Student: The binder covers a strand edge and the neighbouring helices of an NmrA-like domain-containing protein from Pentapetalae.

The target is: METEKSKILIFGGTGYIGKYMVKASIFLGHPTYVYARPITPQTTPSKIDIHKELKSMGVIIVQGELKEHEKIVSVLREVDIVISALAYPQVPDQLEIIDAIKVAGNIKGMSGN

The starting minibinder is: RIYFVVLHQPDPDDDDGDYVYAAVIPLDDDAPITLDGYEDGSAEAFPGIAADPNTTLLRVPEDQLAAFAEELLEQLDRRVRQ

In silico complex, binder last:
Amino acid sequence: METEKSKILIFGGTGYIGKYMVKASIFLGHPTYVYARPITPQTTPSKIDIHKELKSMGVIIVQGELKEHEKIVSVLREVDIVISALAYPQVPDQLEIIDAIKVAGNIKGMSGN
Amino acid sequence: RIYFVVLHQPDPDDDDGDYVYAAVIPLDDDAPITLDGYEDGSAEAFPGIAADPNTTLLRVPEDQLAAFAEELLEQLDRRVRQ
Repeated sequence: METEKSKILIFGGTGYIGKYMVKASIFLGHPTYVYARPITPQTTPSKIDIHKELKSMGVIIVQGELKEHEKIVSVLREVDIVISALAYPQVPDQLEIIDAIKVAGNIKGMSGN
Repeated sequence: RIYFVVLHQPDPDDDDGDYVYAAVIPLDDDAPITLDGYEDGSAEAFPGIAADPNTTLLRVPEDQLAAFAEELLEQLDRRVRQ
């Protein structure tokens, strides 16, 4: 019958630009995942509040660091659209995300293959 | 069928600080996407990323971000679900 809505993974989803993407994704009814750094005792109250806000909207938060390549690949296998709204100084980290996407795509295979 | 979208906001003090640059990369789809009503973006906003000829580069006024996000996801969702 009808397929499920595309699953959306967002890096930087706690940030200003990323929250626009999160809000749109939730409004449109997509399963929405945000990859965000873990909550620790050093995490500021404002960051904790942002995590609570995202969860209240229905976002699934996957906690992890950008250097956790295998974790990122594992999450990427489960989603269809990847959005990176990371701040400009993190552009080299975006290249690591692209590499993980290529690895996940090779494992997942092409449509119709 | 995996789409990668990269968003970059310049320094708010720069001449283009009221814009967000976007690169839409169809990693396993040959066809570029098209979104009407947005200016062409810049490969220079994405150093080391924008080499794929099917990448769509856009520049989005900050006050249009909410509409842009919805329009983009609707189009990408249609492509994924085809």

How do they meet?

Tutor: All structures and outcomes here are computed predictions, not assay results. The binder's first strand pairs with the backbone of target Asp80, Val82 and Ser84. Its helix lies along the target helix bearing Tyr20, Met21, Ala24 and Leu28. Each design modifies the baseline, the best so far.

Student: Binder Ala50, in a loop, has no steady target contact. What does Ala50→Pro do?

Tutor: It ties with the baseline and is not kept. Proline only grazes target Ile98, probably too lightly to matter.

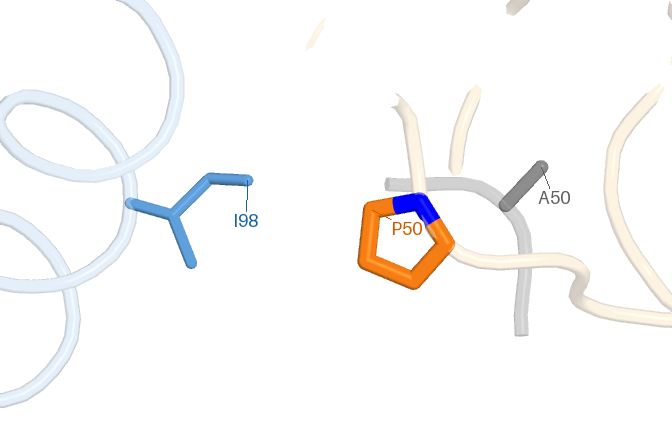
Binder Ala50→Pro is shown with the old side chain gray, the new one orange and target Ile98 blue. Dashes in these pictures mark polar contacts in a single prediction; the text counts only contacts that most of the models share.

Student: Binder helix residue Val80 rests against target Asp80 and Ile81. What about Val80→Arg?

Tutor: The score is about level, so valine stays. Arginine forms a salt bridge with target Asp80 and hydrogen bonds with Ser6 and the Glu4 backbone. Losing the nonpolar contact with target Ile81 may offset these gains.

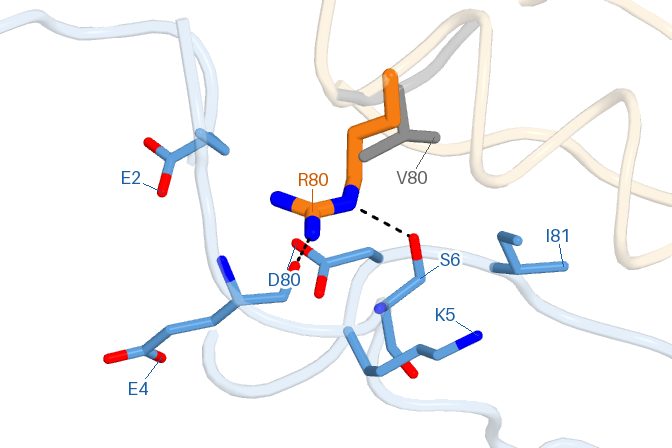
Binder Val80→Arg appears beside target Glu4, Ser6, Asp80 and Ile81.

Student: Binder loop residue Ile2 brushes target Asp80, Val82, Ile101 and Lys108. And Ile2→Pro?

Tutor: That design is superior by the score and becomes the baseline. Proline merely brushes target Asp80, so the contacts don't explain the gain.

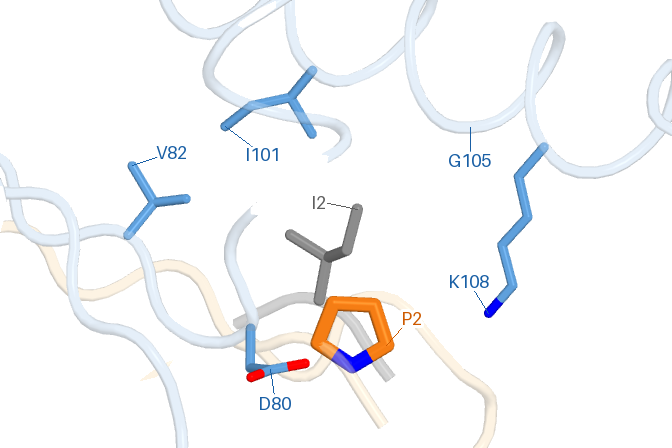
Binder Ile2→Pro is shown with target Asp80, Val82, Ile101 and Lys108.

Student: Binder strand residue Leu7 contacts target Ile17, Met21 and Ala85 and pairs with Ser84, while binder helix residue Ala66 meets target Tyr20. What of Leu7→Tyr with Ala66→Lys?

Tutor: By the score, the pair is inferior and is dropped. Lysine still meets target Tyr20, but tyrosine has no steady contact, and several backbone bonds between the strands disappear. The ring may not fit leucine's space, though neither change is isolated.

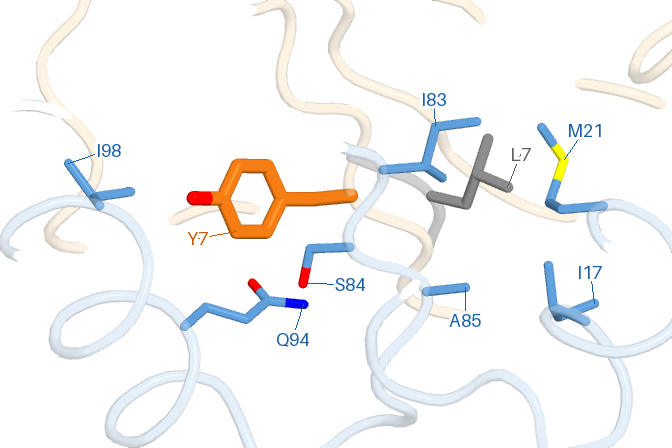
Binder Leu7→Tyr appears with target Ile17, Met21, Ser84 and Ala85.

Student: Binder Val5 pairs with target Val82 and Ser84 and touches Ile83; binder loop residue Gln9 touches target Ile17. How do Val5→Met and Gln9→Arg fare?

Tutor: They are inferior by the score and are set aside. Methionine only skims target Ser84, and arginine target Tyr88. A longer side chain at binder position 5 might disrupt strand pairing, but either change could be responsible.

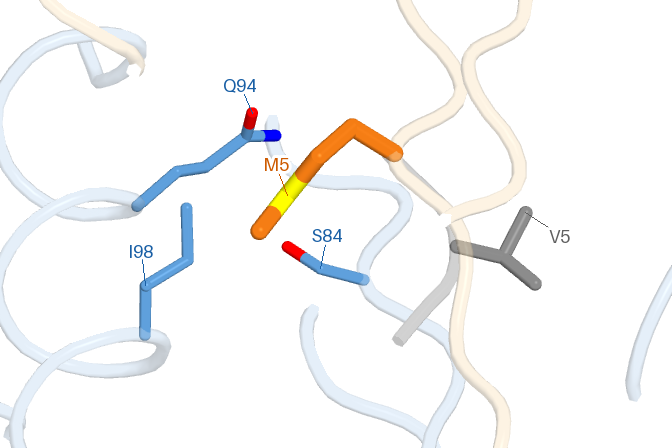
Binder Val5→Met appears with target Ser84, Gln94 and Ile98, the old binder overlaid on the new pose.

Student: Binder strand residue Val6 lightly touches target Ser84 and Gln94. What happens with Val6→Asn?

Tutor: The design is inferior by the score, so valine remains. Asparagine gains a hydrogen bond to target Gln94, which may not repay the loss of valine's strong preference for strands.

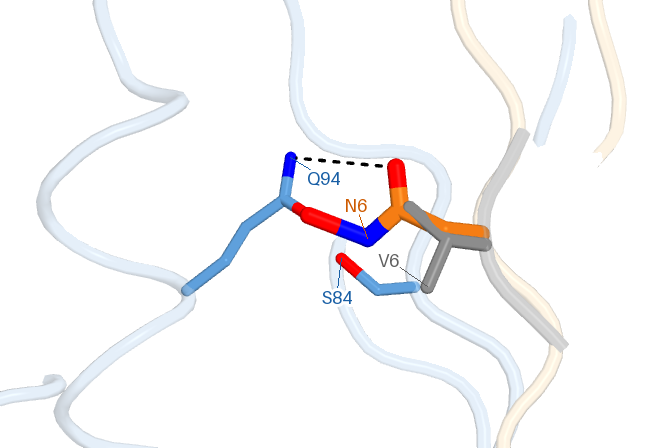
Binder Val6→Asn is drawn beside target Ser84 and Gln94.

Student: On the binder helix, Glu70 touches target Ala24 and Phe27. Binder Asp77 forms a salt bridge with target Lys5, hydrogen-bonds to Ser6 and touches His30. What about Glu70→Tyr with Asp77→Tyr?

Tutor: The score hardly moves, and neither is kept. Binder Tyr70 meets target Phe27 and Leu28. Binder Tyr77 lies among target Ser6, Ile8, Leu28, His30 and Ile81 and hydrogen-bonds to Ser25. New nonpolar contact may balance the lost polar bonds.

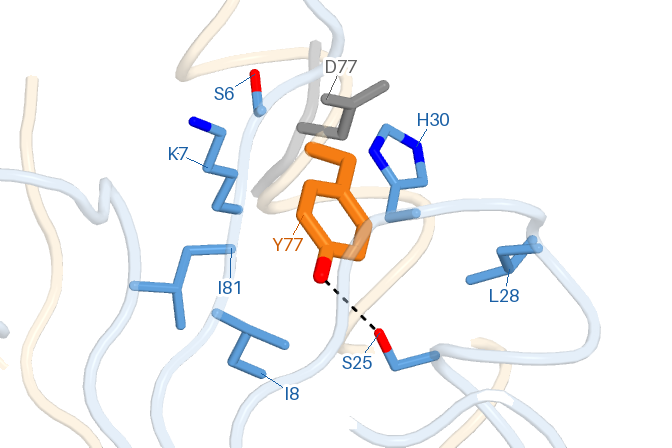
Binder Asp77→Tyr appears with target Ser6, Ile8, Ser25, Leu28, His30 and Ile81.

Student: Binder Tyr3 pairs with the backbone of target Asp80 and Val82. Suppose Tyr3→Arg accompanies Glu70→Ala, beside target Ala24 and Phe27?

Tutor: It is a draw, leaving the baseline in place. Arginine keeps only the pairing with target Asp80, alanine grazes target Ala24 and Leu28, and binder Phe4 loses some contacts. The contacts don't explain why these losses are tolerated.

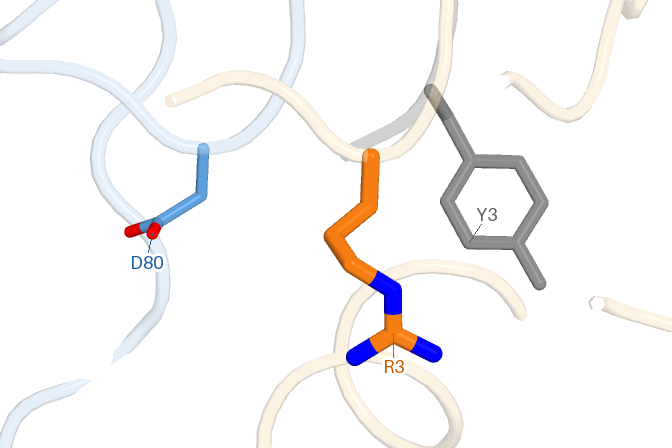
Binder Tyr3→Arg is shown beside target Asp80.

Student: And binder Glu70→Arg alone, facing target Ala24 and Phe27?

Tutor: It scores about the same and is not adopted. Arginine touches the same residues, suggesting that charge matters little there.

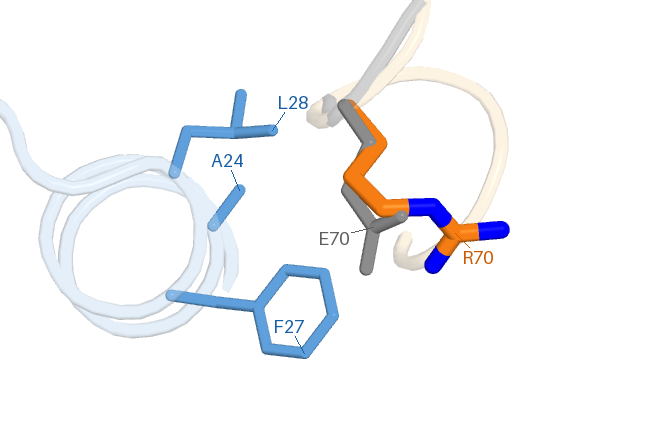
Binder Glu70→Arg appears with target Ala24, Phe27 and Leu28.

Student: Binder helix residue Leu73 sits against target Ala24, Ser25 and Leu28. What about Leu73→Lys with Leu7→Met, at the contact with target Ile17, Met21 and Ala85?

Tutor: This design is far inferior by the score and is discarded. Methionine retains most of leucine's contacts. Lysine lies against target Ile8, Ala24 and Ser25 and hydrogen-bonds to the Met21 backbone. Burying its charge in largely nonpolar surroundings is a plausible cost, although methionine may contribute.

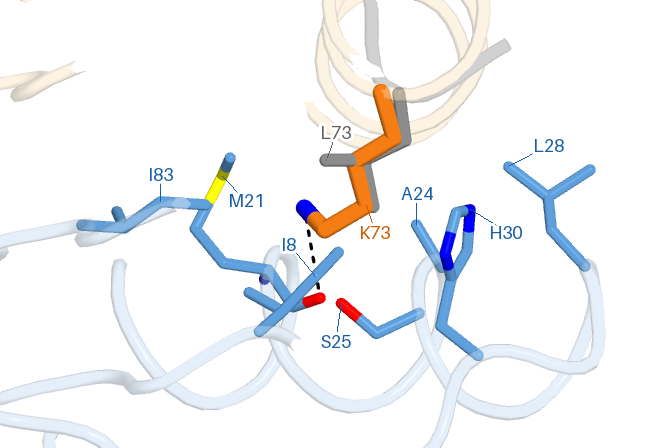
Binder Leu73→Lys is drawn with target Ile8, Met21, Ala24, Ser25 and Leu28.

Student: Binder Leu7 and Gln9 both touch target Ile17. What comes of Leu7→Lys with Gln9→Leu?

Tutor: The result is inferior by the score, and the baseline holds. Lysine just reaches target Val91 and no longer pairs with Ser84, while the new leucine has no steady partner. A charge probably suits this nonpolar patch poorly, though the changes cannot be separated.

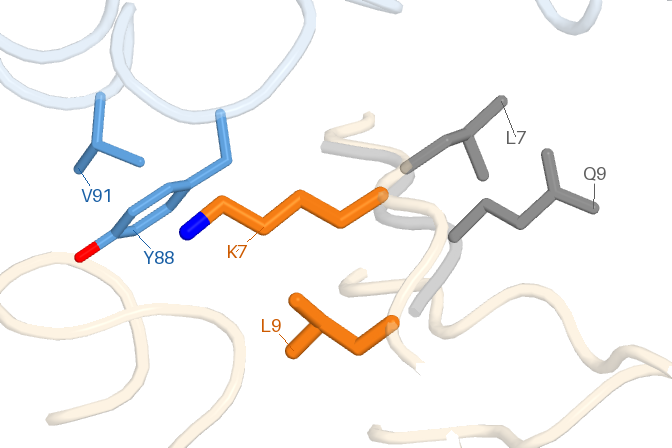
Binder Leu7→Lys and Gln9→Leu appear with target Tyr88 and Val91, the old binder overlaid on the new pose.

Student: Binder Arg1, at the chain's tip, grazes target Asp80; binder Val80 contacts target Asp80 and Ile81. What about Arg1→Pro with Val80→Ile?

Tutor: Superior by the score, this becomes the baseline. Proline settles against target Leu76, Asp80 and Val82, isoleucine keeps valine's partners, and binder Leu73 now reaches target Ile81. Added nonpolar contact may help, but neither change alone can take the credit.

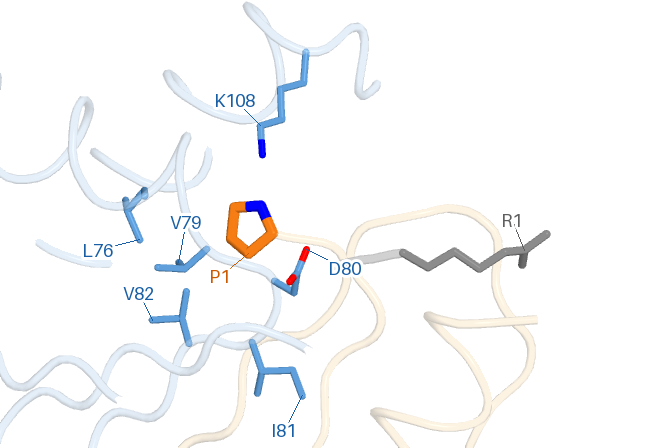
Binder Arg1→Pro appears with target Leu76, Asp80, Val82 and Lys108, the old binder overlaid on the new pose.

Student: Binder Tyr3 pairs with target Asp80 and Val82, and binder helix residue Glu74 touches target Leu28. How about Tyr3→His with Glu74→Ile?

Tutor: Together they are inferior by the score and are not retained. Both positions keep their contacts, but binder Pro1 loses its own, so a shifted chain tip may be the cost.

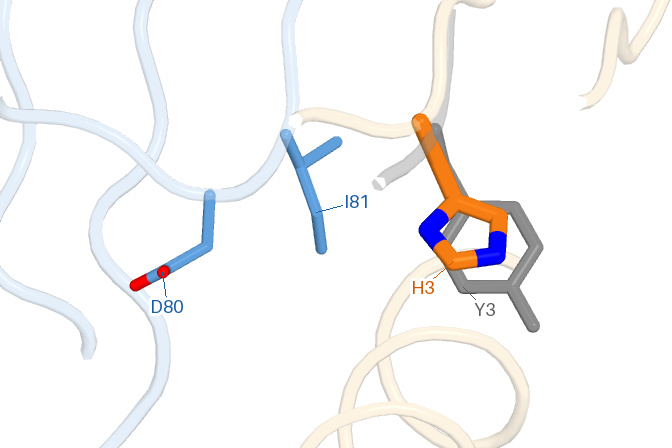
Binder Tyr3→His is shown with target Asp80 and Ile81.

Student: What does Val5→Phe do alone, where the binder strand touches target Ile83?

Tutor: It proves inferior by the score, so valine stays. Backbone pairing survives, and the ring reaches target Met21, Ile81 and Ile83. Despite the added contacts, it may crowd a space better suited to a small, branched residue.

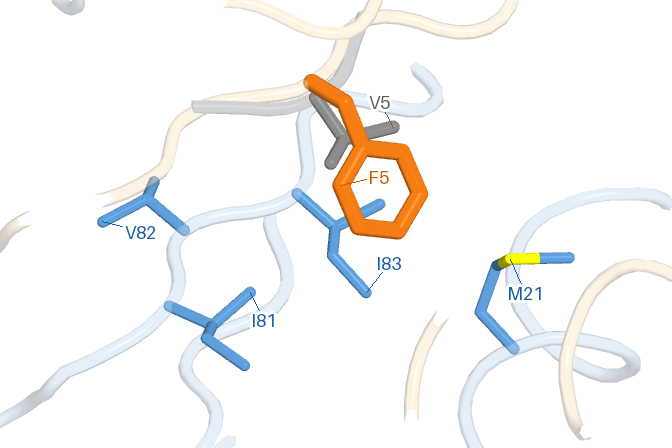
Binder Val5→Phe appears with target Met21, Ile81, Val82 and Ile83.

Student: Binder Glu70 still touches target Ala24 and Phe27. What does Glu70→Arg do on this baseline?

Tutor: Again it ties, and glutamate remains. The partners are unchanged, consistent with a tolerant position.

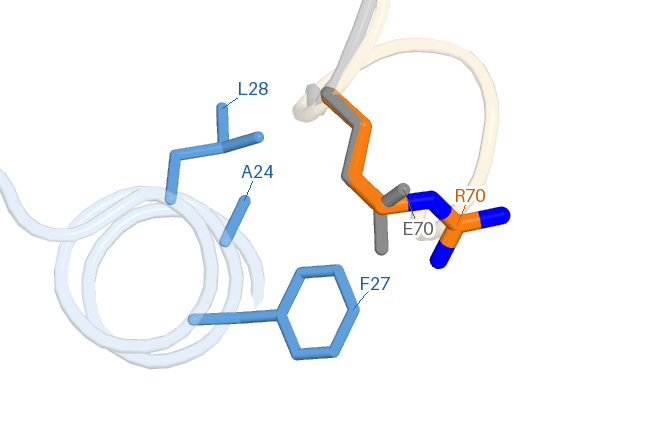
Binder Glu70→Arg is drawn beside target Ala24, Phe27 and Leu28.

Student: Binder loop residue Ile49 contacts target Ile98, while binder helix residue Gln75 has no steady target partner. And Ile49→Val with Gln75→Glu?

Tutor: The design is comparable by the score and is not carried forward. Valine only skims target Gln94 and Ile98, and glutamate finds no partner, so both positions seem peripheral.

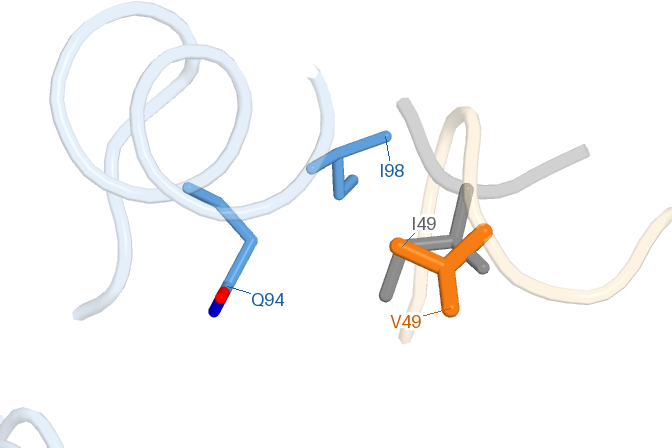
Binder Ile49→Val appears with target Gln94 and Ile98.

Student: Binder Pro2 now leans on target Asp80. What about Pro2→Asp with Glu70→Met, opposite target Ala24 and Phe27?

Tutor: The score is essentially even, so the baseline stands. Aspartate makes a backbone hydrogen bond with target Asp80 but brings like charges together, while methionine adds contact with target Leu28. These effects may cancel.

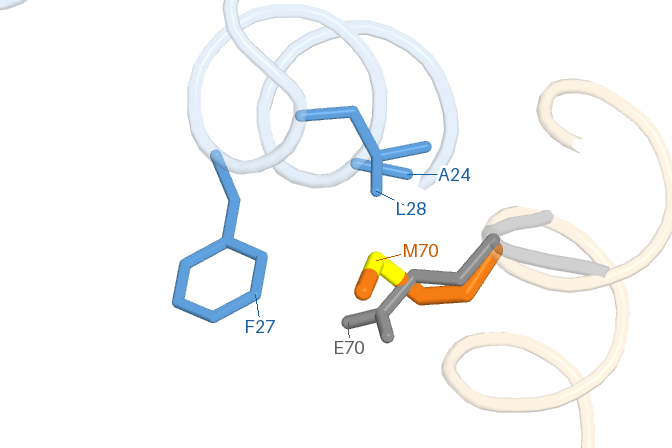
Binder Glu70→Met is shown with target Ala24, Phe27 and Leu28.

Student: Binder loop residue Glu62 touches and hydrogen-bonds to target Tyr16. What follows from Glu62→Lys?

Tutor: It comes out level and is not kept. Lysine touches target Tyr16 without the hydrogen bond, and binder Leu65 gains contact with that ring, suggesting that the bond is replaceable.

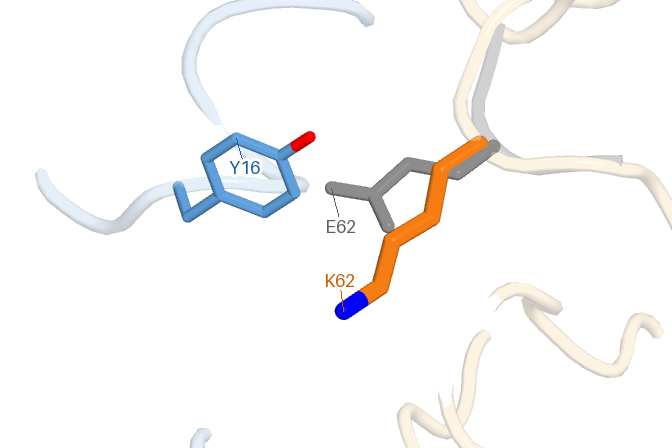
Binder Glu62→Lys appears beside target Tyr16.

Student: Where does that leave the binder?

Tutor: The best design carries Arg1→Pro, Ile2→Pro and Val80→Ile. It is superior to the start by the score, and its interface is predicted with confidence.

Its sequence is: PPYFVVLHQPDPDDDDGDYVYAAVIPLDDDAPITLDGYEDGSAEAFPGIAADPNTTLLRVPEDQLAAFAEELLEQLDRRIRQ

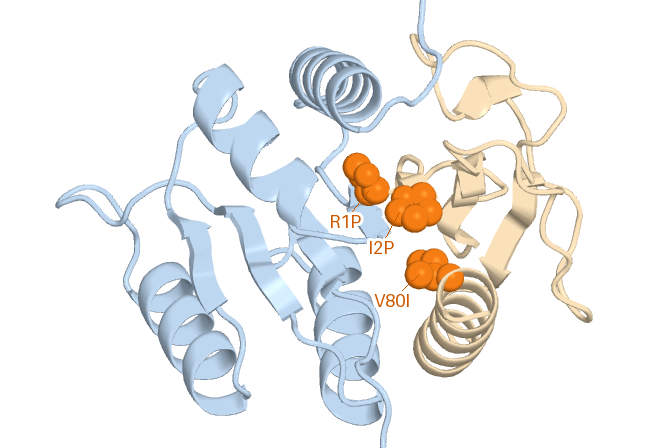
The whole final complex shows the target pale blue, the binder pale orange and side chains that differ from the start as orange spheres.

Student: What does this target want from a binder?

Tutor: The predictions favor a strand paired with target Asp80, Val82 and Ser84, carrying nonpolar side chains of fitting size. Compact binder Val5 faces target Ile83, and binder Leu7 faces target Ile17 and Met21. Binder Phe4, never varied, covers target Ile97, Ile98 and Ile101.

They also favor binder Leu73 against the target helix, and Pro1 together with Ile80 near target Asp80. Proline outscores isoleucine at binder position 2, though aspartate is tolerated there alongside Met70. Binder position 70 accepts varied chemistry.

The predictions argue against a bulky ring at binder position 5 and asparagine at 6. Less certainly, because those changes come in pairs, they disfavor tyrosine or lysine at 7 and lysine at 73. They favor preserving the strand pairing and its close nonpolar fit over simply adding contacts.